Client: The target is a lysozyme inhibitor LprI-like N-terminal domain-containing protein from the Stutzerimonas stutzeri subgroup: MPLRALLLLIVFFSISANAGEVSEIECEKVFSTLDVEQCIAVELDKVEASLNEAYQRLLKQLTQADTPQDNYTEYRKKLLIAQRAWIKFREADCDTQYEMHRSGSIRNSIYLSCKKQRAEQRINELNSYAPY

The starting design is a 94-residue minibinder: MKTLEEVLMELVEQFPFINMKNLLKNIAEEVEEYFRKEGAEPEEAEEAAEEAAEVFKEAFEEAAKEYDGDDLSDEQLDKVRAAAVEKVVEKLES

Computed backbone of the complex, before any changes:
Amino acid sequence: MPLRALLLLIVFFSISANAGEVSEIECEKVFSTLDVEQCIAVELDKVEASLNEAYQRLLKQLTQADTPQDNYTEYRKKLLIAQRAWIKFREADCDTQYEMHRSGSIRNSIYLSCKKQRAEQRINELNSYAPY
Amino acid sequence: MKTLEEVLMELVEQFPFINMKNLLKNIAEEVEEYFRKEGAEPEEAEEAAEEAAEVFKEAFEEAAKEYDGDDLSDEQLDKVRAAAVEKVVEKLES
């Protein structure tokens, strides 16, 4: 039990620590489950940067003085609430998929792919918002 | 017209915290822009931005130790980020 908990912590730290190292692995030449996992981590990092850019672009559109027609202060508050709720949803959803896959060799790849797919969908949703 | 503290507090209050890397990037960009608007040379603004990101990260991690977890509430995150902004402002305006 303690050893399994240690291995899970090492995997999480490795994902964070290896983001730059995976960039040296050409994803077209991936040969192992660990290499696939690291490749997905690099792709997730890029998608999360794009997600941040989409959110900041929308926030910038909503950073205006209130008018009788548009309460931009309230819009920004609602956007933040929505995004924080979405982050919690993604965490819970992807953790569920992780726990449901008992094959240890692909559990982390499933988790990372889930996070990436949700982020890609969220980018599209944020880009579809329209200012009033 | 806005102070460095006001700029950074507005940034962190509106940031949904997806991951630390993206937060630090946005902090560096805001600090660089702030000092460029204040008339700093490009190299001085870049140095301030890099220092701000490093100080923020260290202050964030130190403040987060109080909560002993990787699952901070939104209120705890707000406190930790505010404390980290305070350290950045203290460092860059000293």

Where do they meet?

Consultant: On a mostly helical target surface, spanning Glu48 to Thr63 and Arg76 to Lys88. Hydrophobic Leu51, Tyr55, Leu59, Leu80 and Ile87 lie among polar and charged residues. All structures here are computed, and every effect comes from a model's rating of the interface, not from measurement.

Client: The first step pairs Q14Y with V85A. Binder Gln14, in helix 1, touches target Leu59 and makes a backbone hydrogen bond to Tyr55. Binder Val85, in helix 4, has no lasting contact.

Consultant: Predicted affinity rises, making this the current lead. Tyr14 keeps those contacts and adds target Arg76, Lys77 and Leu80, while Ala85 stays off the target. The ring plausibly covers more nonpolar surface, though the swaps aren't separated.

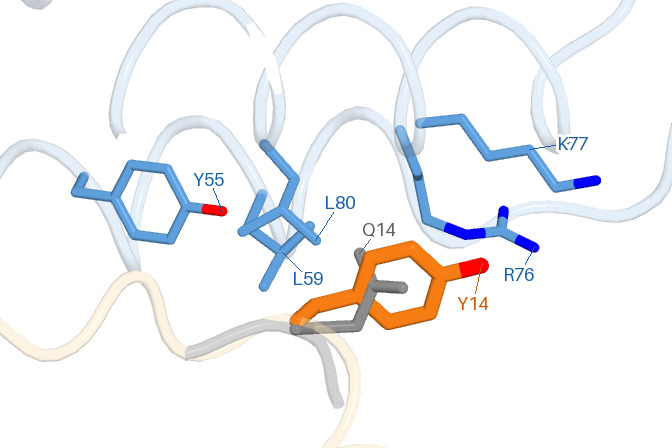
Q14Y, with the old side chain gray, the new one orange, and target Tyr55, Leu59, Arg76, Lys77 and Leu80 blue. Each close-up shows one of several predicted models, with close polar atoms joined by dashes; the description keeps to bonds found in a majority of the models.

Client: What about N22L, in helix 2? Binder Asn22 touches target Asn52 and hydrogen-bonds to Glu48's backbone.

Consultant: It scores above the current lead and replaces it. Leu22 rests on target Glu48 and Ala49. That nonpolar packing seems to outweigh losing the hydrogen bond, along with binder Lys25's salt bridge to target Glu53.

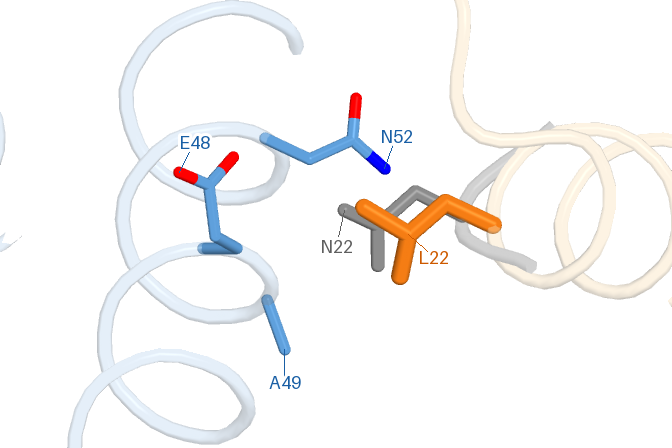
N22L with target Glu48, Ala49 and Asn52.

Client: Next come E13Y and F17Y. Binder Glu13 grazes target Leu80 and Arg84. Phe17, in the loop after helix 1, nestles against target Leu51, Asn52, Tyr55, Gln83 and Ile87.

Consultant: Predicted affinity falls. Tyr13 packs against Leu80, and Tyr17 hydrogen-bonds to Gln83 but loses Tyr55. The hydroxyl may reposition the ring, but either swap could be responsible.

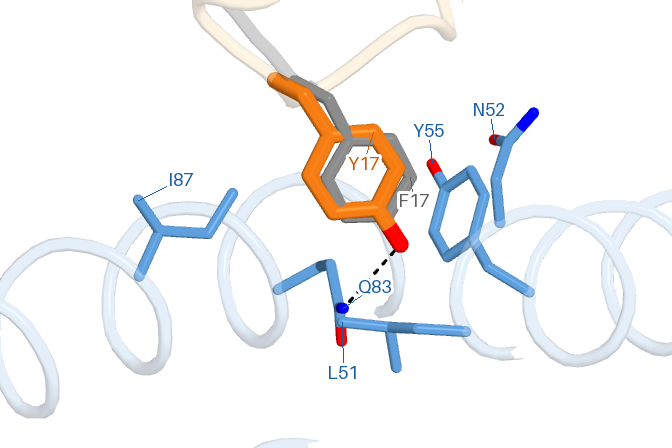
F17Y with target Leu51, Asn52, Tyr55, Gln83 and Ile87.

Client: And D78S? Binder Asp78, in helix 4, forms a salt bridge with target Arg84.

Consultant: Predicted affinity is about the same, so the current lead stays. Ser78 only brushes Arg84. The bridge apparently adds little, perhaps because water competes for both charges.

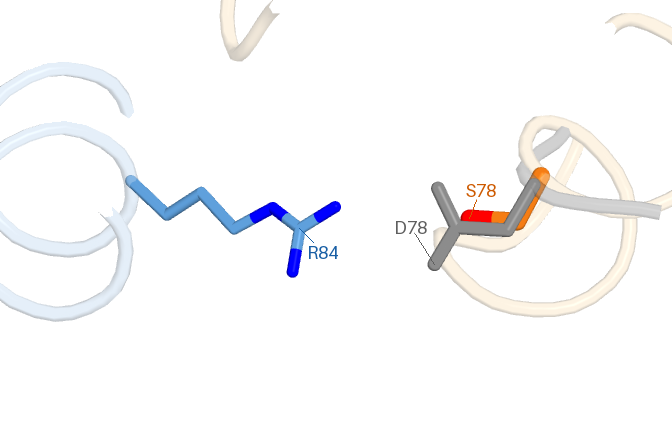
D78S with target Arg84.

Client: What does F17K do to the binder ring seated among target Leu51, Tyr55 and Ile87?

Consultant: It is predicted to impair binding severely. Lys17 retains just a glancing contact with Ile87. A flexible, charged chain is probably a poor filler for this largely hydrophobic pocket.

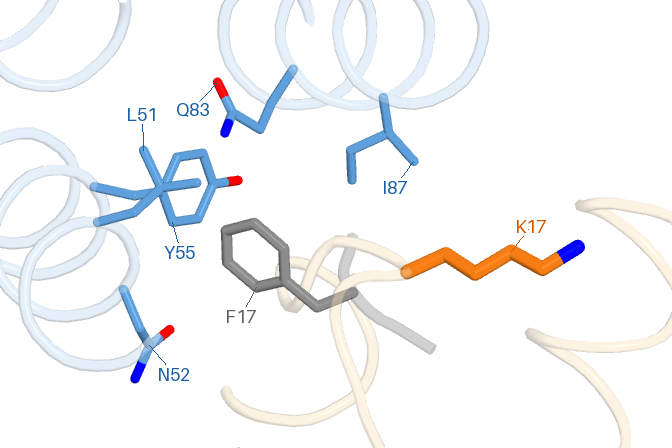
F17K with target Leu51, Asn52, Tyr55, Gln83 and Ile87.

Client: Next door is P16Q. Binder Pro16 lies against target Tyr55 and Gln83.

Consultant: Predicted affinity is far lower, and the model finds no reliable placement for the binder. Proline restricts the backbone, so it may shape the loop as well as supplying packing.

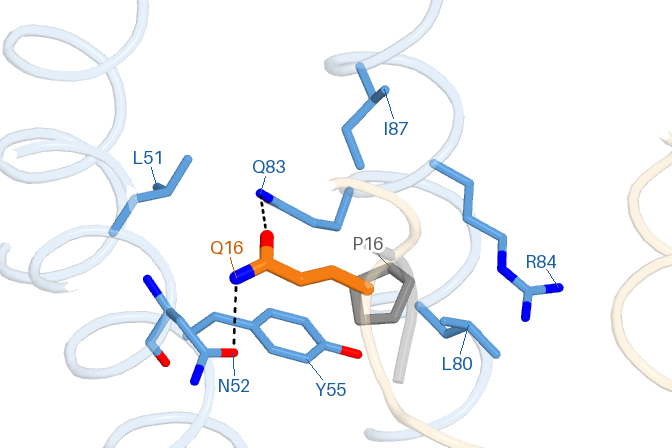
P16Q with target residues including Tyr55, Gln83 and Ile87.

Client: How about F17W with D78N? They replace the binder's ring in the Leu51 and Tyr55 pocket and its salt bridge to target Arg84.

Consultant: The pair scores below the current lead. Trp17 hydrogen-bonds to target Asn52 but loses Tyr55, and Asn78 hydrogen-bonds to Arg84. Since serine is tolerated at 78, the bulkier ring is the likelier cause, though unproven.

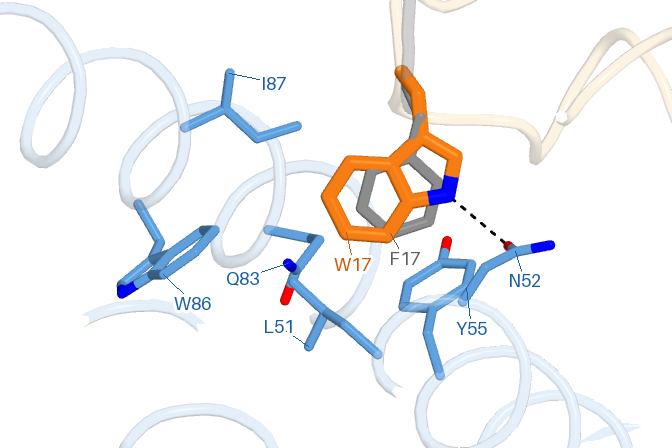
F17W with target Leu51, Asn52, Tyr55, Gln83, Trp86 and Ile87.

Client: Then I18D. This binder loop residue starts out against target Glu48, Leu51 and Asn52, but has no persistent contact in the current lead.

Consultant: Predicted affinity is higher, so this becomes the current lead. Asp18 makes no persistent contact either, although binder Pro16 regains target Ile87. The contacts don't really explain the gain; the loop may settle differently.

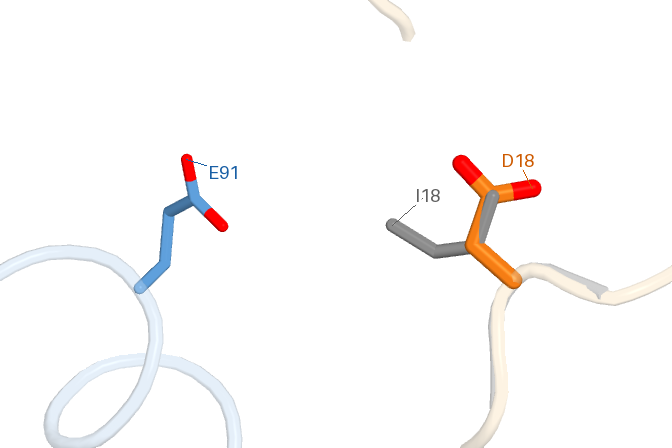
I18D with target Glu91.

Client: What of E13Q, where the binder's glutamate skims target Leu80 and Arg84?

Consultant: Predicted affinity hardly moves, and the swap isn't kept. Gln13 still skims Leu80, while binder Asp74 now leans on Arg84. The charge at 13 looks dispensable.

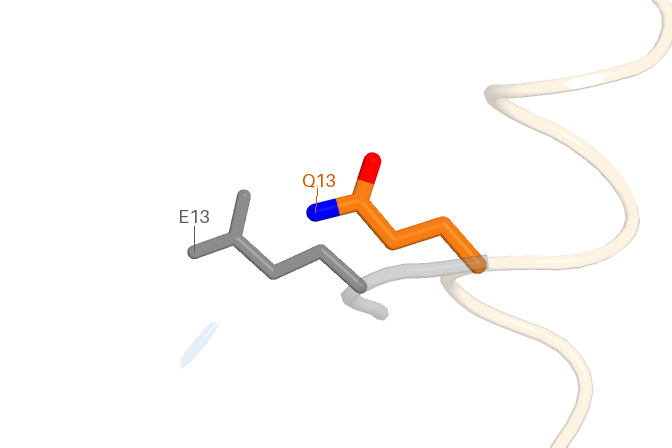
Close-up of E13Q, with no target residue near enough to draw.

Client: And K21R, in helix 2? Binder Lys21 pairs with target Asp45 at the start, but no longer holds any contact.

Consultant: It scores level with the current lead, which stays. Arg21 forms a salt bridge to Asp45, but a charge pair at the rim seems to be worth little.

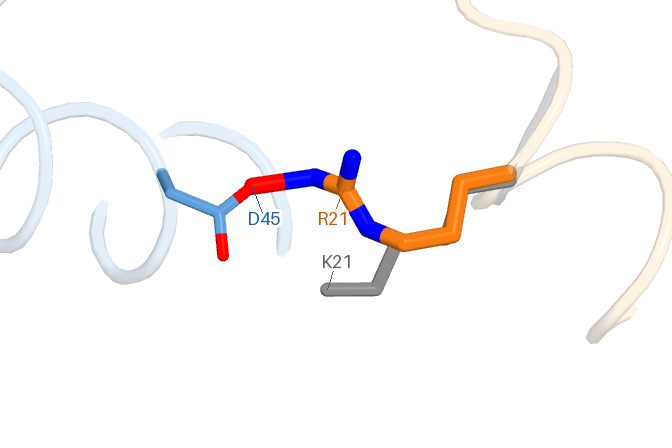
K21R with target Asp45.

Client: Further along that helix is N26A. Binder Asn26 hydrogen-bonds to target Asn52.

Consultant: Predicted affinity falls. Ala26 cannot make that bond and loses touch with the target, which suggests this amide pairing does contribute.

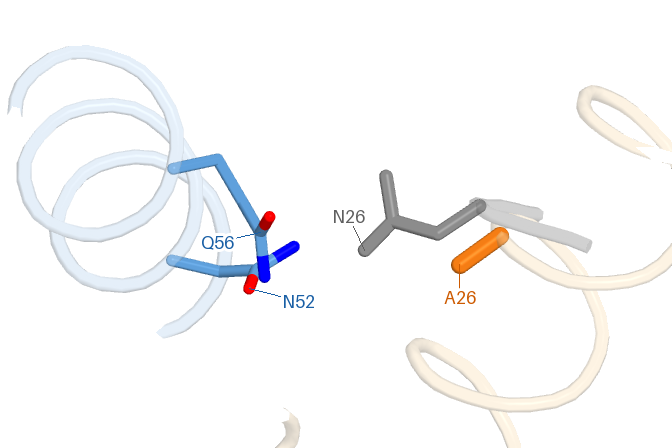
N26A with target Asn52 and Gln56.

Client: What happens with F15K? Binder Phe15, in the loop, packs against target Asn52.

Consultant: It scores far below the current lead, with no trustworthy binding arrangement. Phe15 may matter more than its modest contact implies, perhaps by bracing the loop.

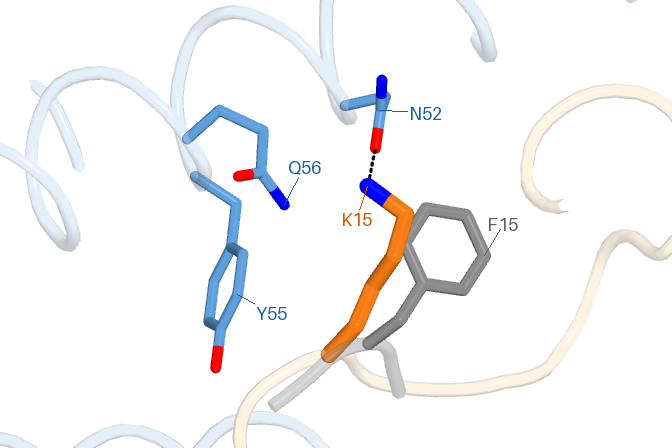
F15K with target Asn52, Tyr55 and Gln56.

Client: Suppose F15N and F17A come together, replacing the binder rings on target Asn52 and in the Leu51 pocket?

Consultant: Predicted affinity falls steeply. Asn15 only grazes target Gln56, Leu80 and Arg84, Ala17 holds nothing, and binder Pro16 loses Ile87. Binder Arg81 also approaches the like-charged target Arg84. Lost ring packing probably explains it, but the blame can't be divided.

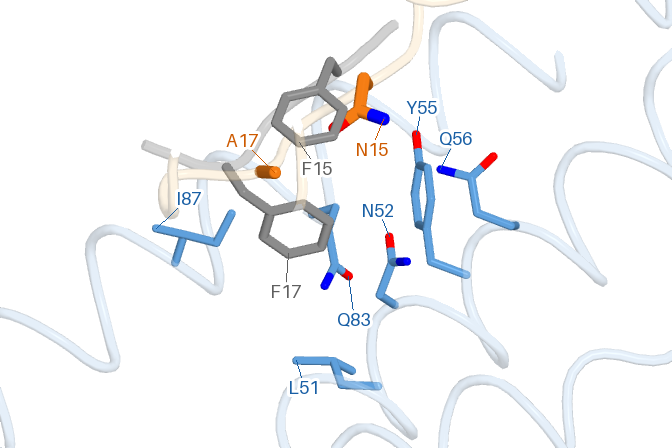
F15N and F17A with target Leu51, Asn52, Tyr55, Gln56, Gln83 and Ile87.

Client: And E13M with F15M? Binder Glu13 lightly touches target Leu80 and Arg84, while Phe15 sits on Asn52.

Consultant: Predicted affinity is much lower. Both methionines make only faint contact, binder Phe17 loses target Gln83, and Arg81 nears Arg84, despite a new salt bridge from binder Glu30 to target Lys60. Given the other swaps at 15, I suspect the missing ring, though Met13 may contribute.

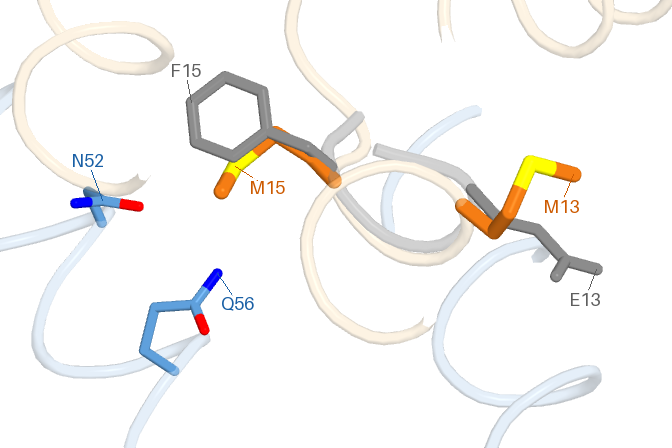
E13M and F15M with target Asn52 and Gln56.

Client: Now Y14D with K25F. Binder Tyr14 covers target Leu59, Arg76 and Leu80 and bonds to Tyr55 through the backbone. Lys25 just reaches target Glu53.

Consultant: Together they are predicted to impair binding greatly. The binder shifts, and Phe25 meets target Arg4 and Leu8, outside the site. Asp14 keeps the backbone bond but none of the packing. Uncovering those leucines is probably costly, but Phe25 may also displace the binder.

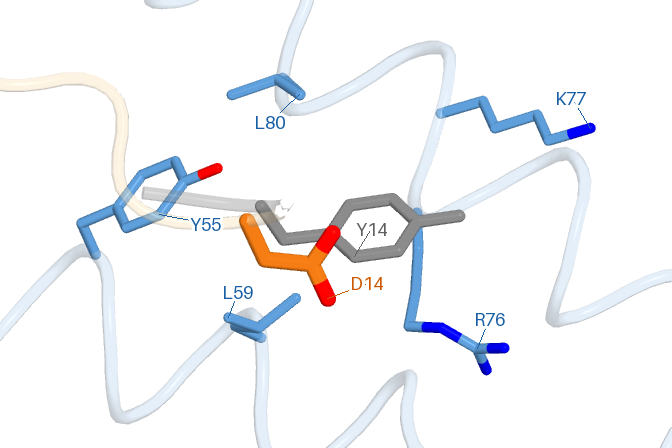
Y14D with target Tyr55, Leu59, Arg76, Lys77 and Leu80.

Client: What about F15L alone, at the binder's contact with target Asn52?

Consultant: Predicted affinity falls sharply. The binder moves, Leu15 makes only marginal contacts, and Phe17 loses target Leu51, Tyr55 and Gln83. Binder Arg81 again nears target Arg84. Hydrophobicity alone seems insufficient: Phe15's flat ring may help keep Phe17 seated.

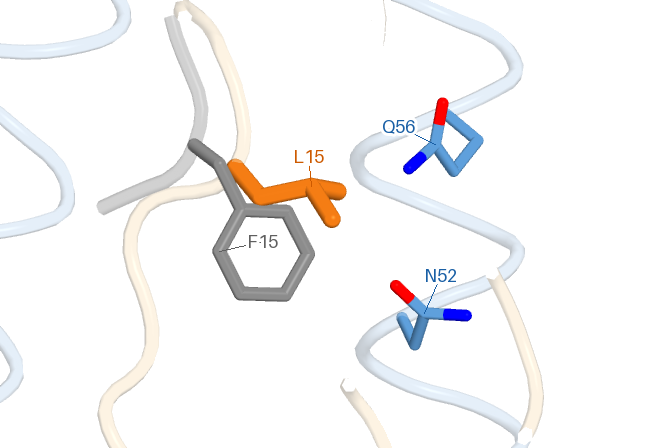
F15L with target Asn52 and Gln56.

Client: And K2E with Y14N? Binder Lys2 brushes target Thr63, and Tyr14 has its backbone bond to Tyr55 and its packing on Leu59, Arg76 and Leu80.

Consultant: That scores below the current lead. Glu2 has no lasting contact, Asn14 retains only Leu59, and binder Pro16 loses target Ile87. This fits a preference for a large ring at 14, though K2E isn't ruled out.

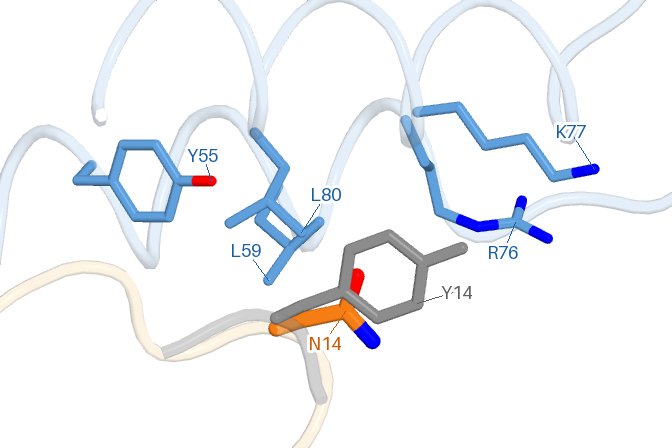
Y14N with target Tyr55, Leu59, Arg76, Lys77 and Leu80.

Client: Which design comes out best?

Consultant: The one carrying Q14Y, I18D, N22L and V85A. Its predicted affinity is far higher than the starting design's, and its interface is modelled with confidence: MKTLEEVLMELVEYFPFDNMKLLLKNIAEEVEEYFRKEGAEPEEAEEAAEEAAEVFKEAFEEAAKEYDGDDLSDEQLDKVRAAAAEKVVEKLES

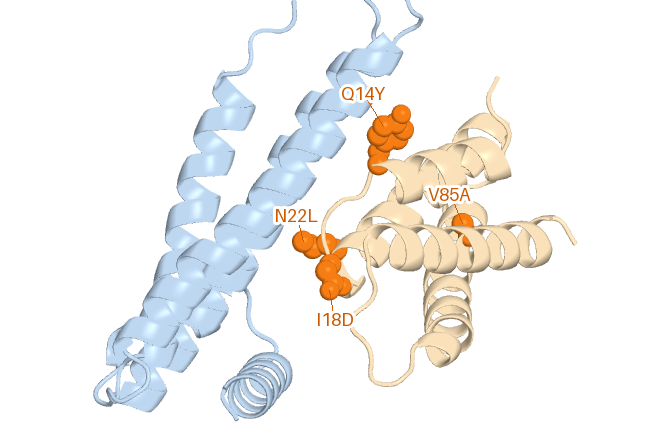
The final complex, with the target pale blue, the binder pale orange, and side chains that differ from the start as orange spheres.

Client: So what does this target want from a binder?

Consultant: The predictions favor a run of rings at binder positions 14 to 17: tyrosine over target Leu59, Arg76 and Leu80, phenylalanine on Asn52, proline against Tyr55, Gln83 and Ile87, and phenylalanine in the pocket by Leu51. Around that, they favor leucine at 22 on target Glu48 and Ala49, asparagine at 26 bonding to Asn52, and aspartate over isoleucine at 18, for unclear reasons.

They disfavor losing Pro16, putting even leucine in place of Phe15, or placing lysine at 17. Paired swaps also caution against larger rings at 17 and small polar residues at 14. Making or breaking the salt bridges at binder positions 21 and 78 changes predicted affinity little, so the packing comes first.